Residue replacements in a nanobody designed against cyclin-dependent kinase 4 inhibitor D

The target was human cyclin-dependent kinase 4 inhibitor D.

Target sequence: MLLEEVRAGDRLSGAAARGDVQEVRRLLHRELVHPDALNRFGKTALQVMMFGSTAIALELLKQGASPNVQDTSGTSPVHDAARTGFLDTLKVLVEHGADVNVPDGTGALPIHLAVQEGHTAVVSFLAAESDLHRRDARGLTPLELALQRGAQDLVDILQGHMVAPL

Starting nanobody, numbered sequentially rather than by an antibody scheme: EVQLVESGGGLVQPGGSLRLSCAASGFTFDSYYAIGWVRRAPGKGEELVAYIRTYVGVTWYADSVKGRFTISADISKNTAYLQMNSLRVEDTAVYYCARGGSIYDSGSAIGYWGQGTLVTVSS

All structures and binding effects described here came from computation, and none was measured.

The first variant was p.Gly101Phe/p.Ser102Leu/p.Ser106Tyr, in the binder's CDR3. Gly101 had grazed target Leu32 and His34, Ser102 had grazed His34, and Ser106 had rested against target Arg7. Predicted affinity decreased sharply, and the starting design remained the current lead. The variant could not be placed reliably on the target. The larger side chains may have crowded the loop, but no single replacement could be blamed.

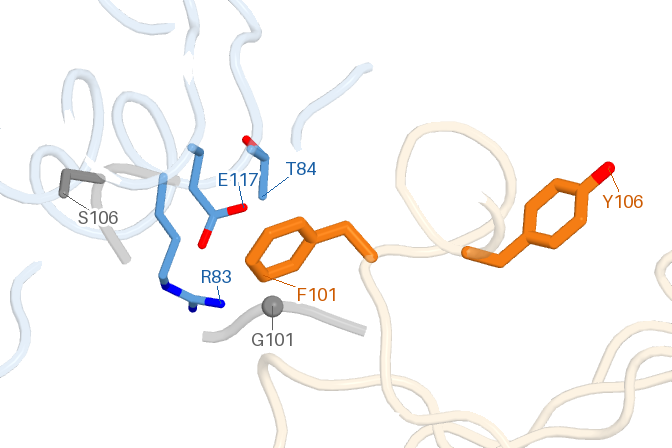
Replacements p.Gly101Phe/p.Ser106Tyr near target Arg83, Thr84 and Glu117, with the earlier binder overlaid on the variant's pose (old side chains gray, new ones orange, target residues blue). Only one of the repeated predictions is pictured each time, with dashes for its possible hydrogen bonds; the description keeps to bonds found in a majority of the models.

In CDR2, p.Tyr55Trp replaced a tyrosine that lay against target His34 and hydrogen-bonded to it. This variant came out ahead in the prediction and became the current lead. Trp55 lacked that hydrogen bond but covered both His34 and Pro35, while the backbone of binder Tyr32 gained a bond to His34. The broader indole probably suited the surface formed by these neighboring rings.

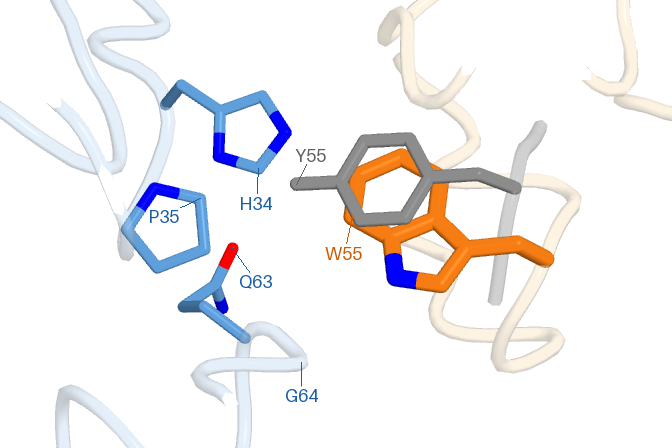
Replacement p.Tyr55Trp with target His34, Pro35, Gln63 and Gly64.

The replacement p.Arg53Phe removed a CDR2 arginine that hydrogen-bonded to the target backbone at Leu28 and Val33, and both touched and bonded to target Gln63. Computed binding went down steeply, and the arginine was kept. No dependable pose emerged, plausibly because a phenyl ring cannot supply the hydrogen bonds with which arginine anchored the loop.

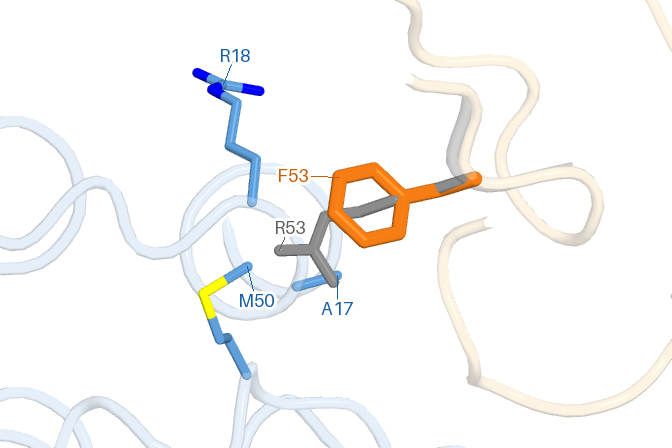
Replacement p.Arg53Phe near target Ala17, Arg18 and Met50, with the earlier binder overlaid on the variant's pose.

Also in CDR2, p.Tyr51His changed a residue that hydrogen-bonded to target His29 and Gln63 and sat against His29 and Leu32. Predicted affinity increased, and the replacement was carried forward. His51 kept these contacts except the bond to Gln63. Binder Trp60 gained contact with target His29, while binder Ile110 lost contact with target Glu31. The smaller ring may have let the surrounding residues settle more favorably.

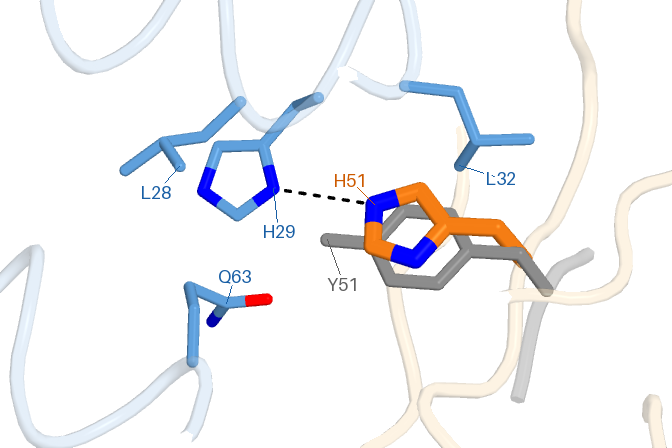
Replacement p.Tyr51His with target Leu28, His29, Leu32 and Gln63.

The variant p.Tyr32Arg/p.Val58Ala/p.Ala109Gly altered all three CDRs. Tyr32 had bonded through its backbone to target His34, Val58 had brushed target Lys62 and Gln63, and Ala109 had leaned on target Val33. Computed binding went up, making this the current lead. Arg32 retained the backbone bond and added a salt bridge to target Asp36, along with hydrogen bonds to target Ser66 and the Gly64 backbone. Ala58 remained marginal, and Gly109 formed a main-chain hydrogen bond with target Glu31. Elsewhere, binder Arg53 gained contact with target Pro35, and binder Leu48 lost contact with target Leu32. The new polar contacts of Arg32 offered a plausible explanation, although the three replacements were not separated.

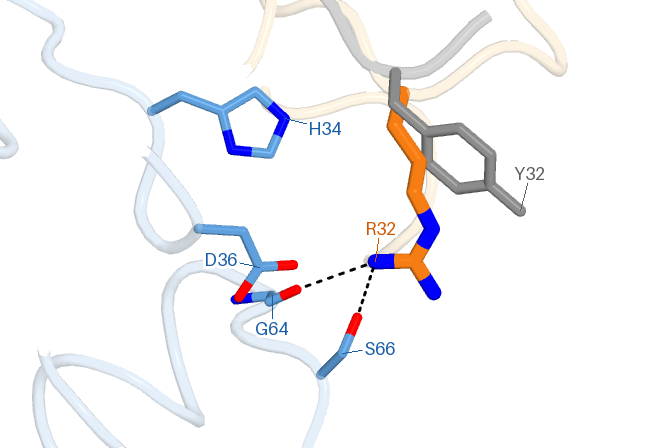
Replacement p.Tyr32Arg with target His34, Asp36, Gly64 and Ser66.

In CDR1, p.Tyr33Phe removed the hydroxyl from a residue with no persistent target contact. Predicted affinity was essentially unchanged, and the current lead stood. Phe33 did not engage the target either, suggesting that the hydroxyl mattered little to the interface.

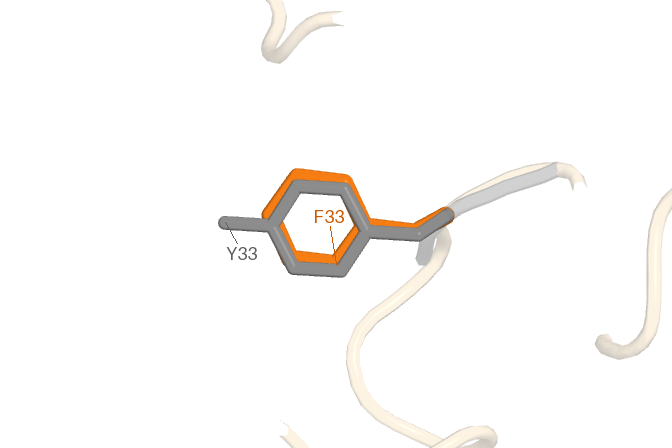
Replacement p.Tyr33Phe, with no target residue near enough to be drawn.

The CDR3 replacement p.Ser108Lys put a positive charge where serine had only skimmed target Arg11. The variant came out about level in the prediction and was not adopted. Lys108 made glancing contact with target Ala8, and the main-chain bond between binder Gly109 and target Glu31 disappeared. The side chain probably lay too near the edge of the interface to matter much.

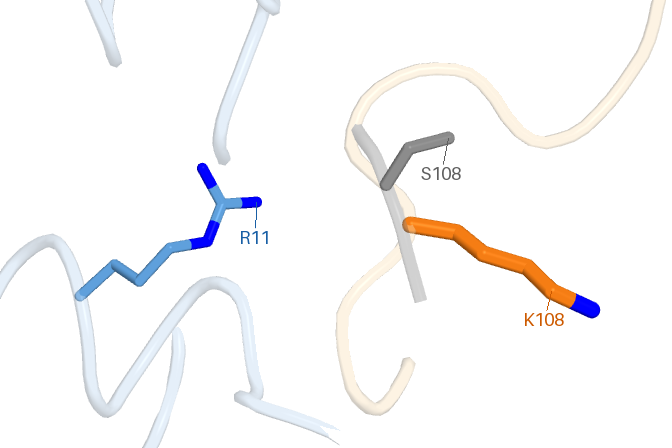
Replacement p.Ser108Lys with target Arg11.

The next variant was p.Ile103Ser/p.Gly109Ala/p.Ile110Val, all in CDR3. Ile103 had nestled against target His34, Asp36 and Leu38, with a main-chain bond to Leu38. Gly109 had bonded to target Glu31, and Ile110 had contacted target Leu32. Predicted affinity decreased, so none of these replacements was kept. Ser103 preserved the main-chain bond and the His34 and Asp36 contacts but no longer packed against Leu38. Ala109 exchanged the Glu31 bond for contact with Leu32, and Val110 had no lasting contact. Binder Ala58 reached target Gln63 and binder Ser106 bonded to the backbone of target Ala8, while binder Trp60 lost target Arg30. Reduced hydrophobic cover from the two isoleucines was a likely cause, though the individual effects remained unresolved.

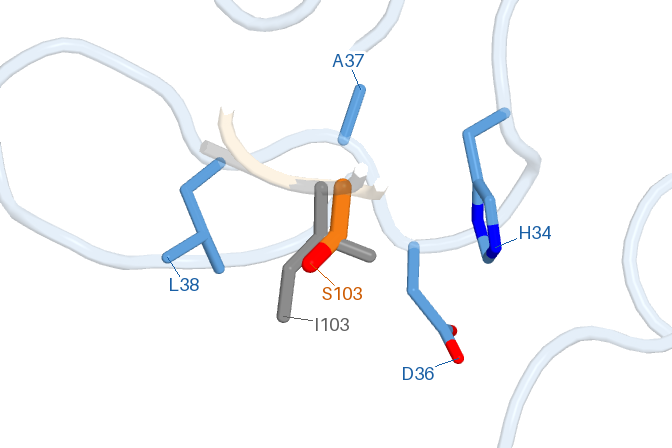
Replacement p.Ile103Ser with target His34, Asp36, Ala37 and Leu38.

With p.His51Met, a flexible chain replaced the ring that lay against target His29 and Leu32 in the current lead. This variant came out behind in the prediction, and histidine stayed. Met51 held Leu32 but lost His29. Binder Leu48 and Ala58 gained contact with target Leu32 and Gln63, respectively, and binder Trp60 hydrogen-bonded to His29. These gains apparently did not make up for the loss of a compact ring beside His29.

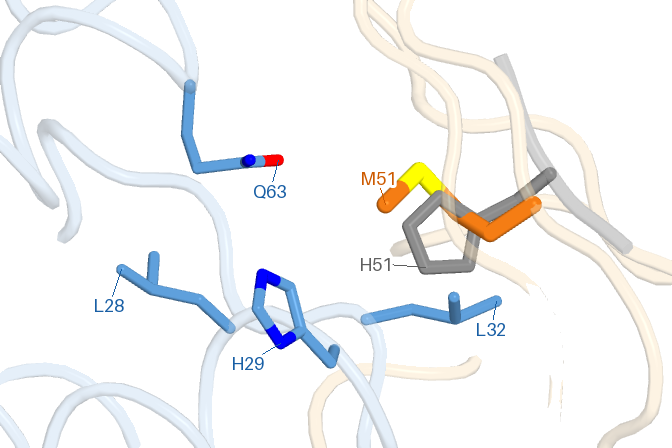
Replacement p.His51Met with target Leu28, His29, Leu32 and Gln63.

In CDR2, p.Thr54Val exchanged a threonine that had no stable target contact for a nonpolar residue of similar shape. Computed binding held about steady, leaving the current lead in place. Val54 likewise stayed clear of the target. The main-chain bond to target Glu31 moved from binder Gly109 to Ile110, binder Gly107 bonded to the backbone of target Ala8, and binder Leu48 touched target Leu32. These rearrangements seemed to have little net effect.

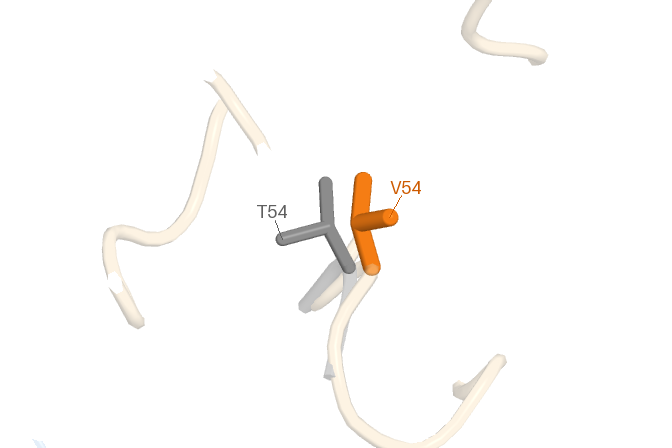
Replacement p.Thr54Val, with no target residue within drawing range.

The replacement p.Trp55Gly removed the indole that, in the current lead, spanned target His34, Pro35 and Gly64 and hydrogen-bonded to the Gly64 backbone. Computed binding went down, and tryptophan was retained. Gly55 made no sustained contact. Binder Arg32 also lost its bond to target His34, binder Arg53 its contact with target Pro35, and binder Gly109 its bond to target Glu31. Arg32 did gain contact with Gly64, and binder Leu48 with target Arg30 and Leu32. The large ring probably both covered the target surface and steadied its neighbors.

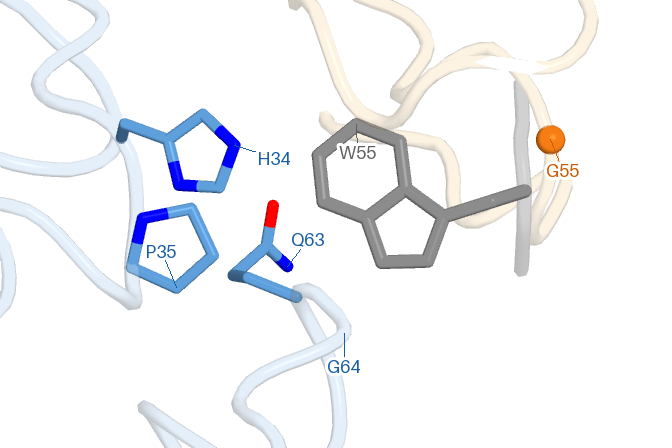
Replacement p.Trp55Gly with target His34, Pro35, Gln63 and Gly64.

The variant p.His51Tyr restored the starting residue where histidine contacted target His29 and Leu32. It came out far behind the current lead in the prediction and was dropped. Tyr51 kept both contacts and hydrogen-bonded to target His29 and Gln63, while binder Leu48 met Leu32 and binder Val56 met Gln63. However, binder Ala34, Arg53 and Trp55 lost their packing against target Leu32, Pro35 and His34, respectively. The longer ring may have made its own bonds at the expense of the wider fit, consistent with histidine being favored over both tyrosine and methionine.

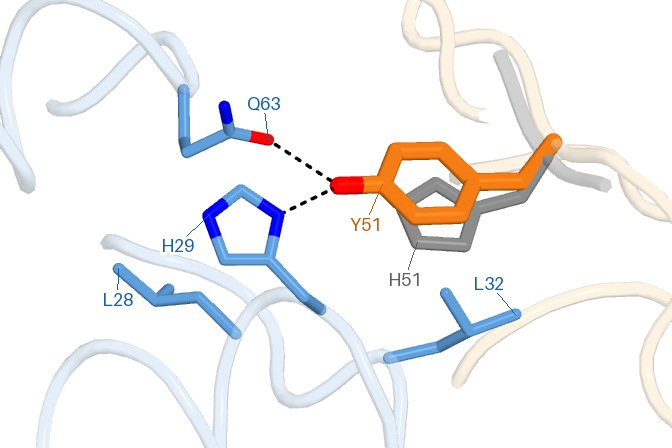
Replacement p.His51Tyr with target Leu28, His29, Leu32 and Gln63.

Near the start of CDR3, p.Gly100Arg placed a long, charged side chain where glycine had lightly touched target Leu32. A large decrease in predicted affinity followed, and glycine was kept. No trustworthy pose was obtained, so contacts could not explain the result. There may have been too little room for arginine beside the nonpolar Leu32.

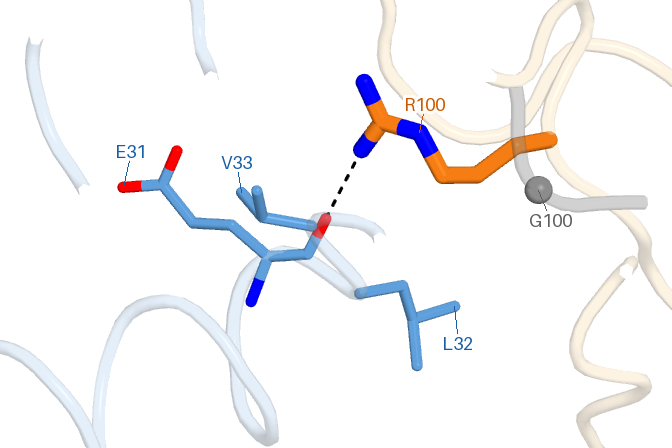
Replacement p.Gly100Arg with target Glu31, Leu32 and Val33.

Further along CDR3, p.Gly109Trp added an indole to the residue that shared a main-chain bond with target Glu31. Predicted affinity stayed about the same, and the current lead was unchanged. Trp109 lay against target Leu32, which binder Ile110 no longer touched. Binder Ser108 took over the Glu31 bond and also packed against that residue, and binder Ser106 reached target His34. The loop appeared to accommodate the bulk by redistributing its contacts.

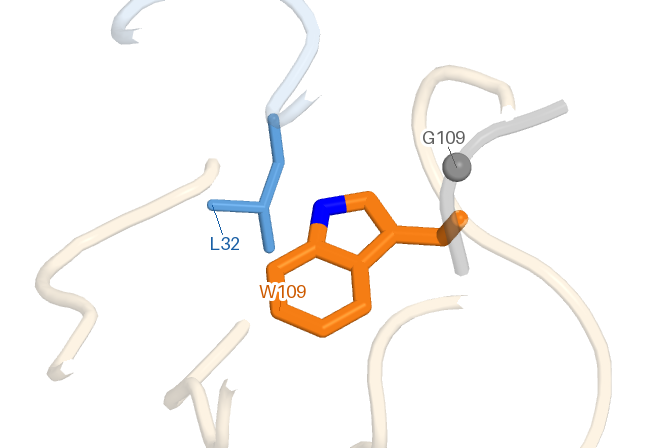
Replacement p.Gly109Trp near target Leu32, with the earlier binder overlaid on the variant's pose.

The best design overall was the fifth variant, which carried p.Tyr32Arg/p.Tyr51His/p.Tyr55Trp/p.Val58Ala/p.Ala109Gly. It came out far ahead of the starting design in the prediction, and its interface was modelled with moderate confidence.

Final sequence: EVQLVESGGGLVQPGGSLRLSCAASGFTFDSRYAIGWVRRAPGKGEELVAHIRTWVGATWYADSVKGRFTISADISKNTAYLQMNSLRVEDTAVYYCARGGSIYDSGSGIGYWGQGTLVTVSS

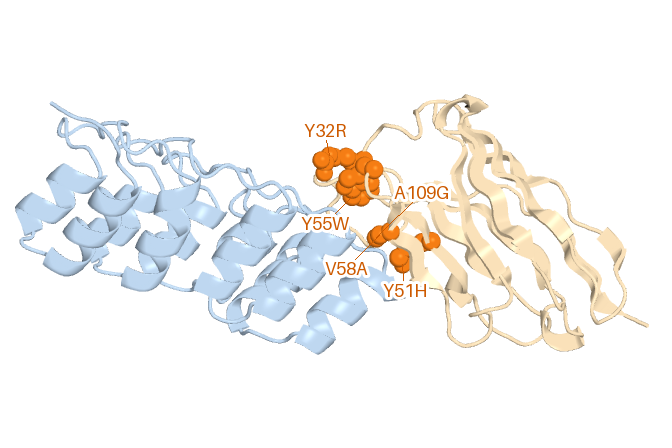
The whole final complex, with the target pale blue, the binder pale orange and the side chains that differ from the start as orange spheres.

Taken together, the predictions favored a binder that gripped the target from Leu28 to Leu38 and around Gln63 to Ser66. In CDR2 they favored a compact histidine at position 51 against target His29 and Leu32, an arginine at 53 to hydrogen-bond with the target backbone, and a broad aromatic ring at 55 over target His34 and Pro35. Support for binder Arg32 beside target Asp36, and for binder Ile103 and Ile110 against target Leu38 and Leu32, came only from combined replacements. Binder positions 33, 54, 108 and 109 tolerated the single replacements tried, without predicted gain. The predictions argued against tyrosine or methionine at 51, phenylalanine at 53, loss of the ring at 55, arginine at 100, and bulky residues introduced together at 101, 102 and 106.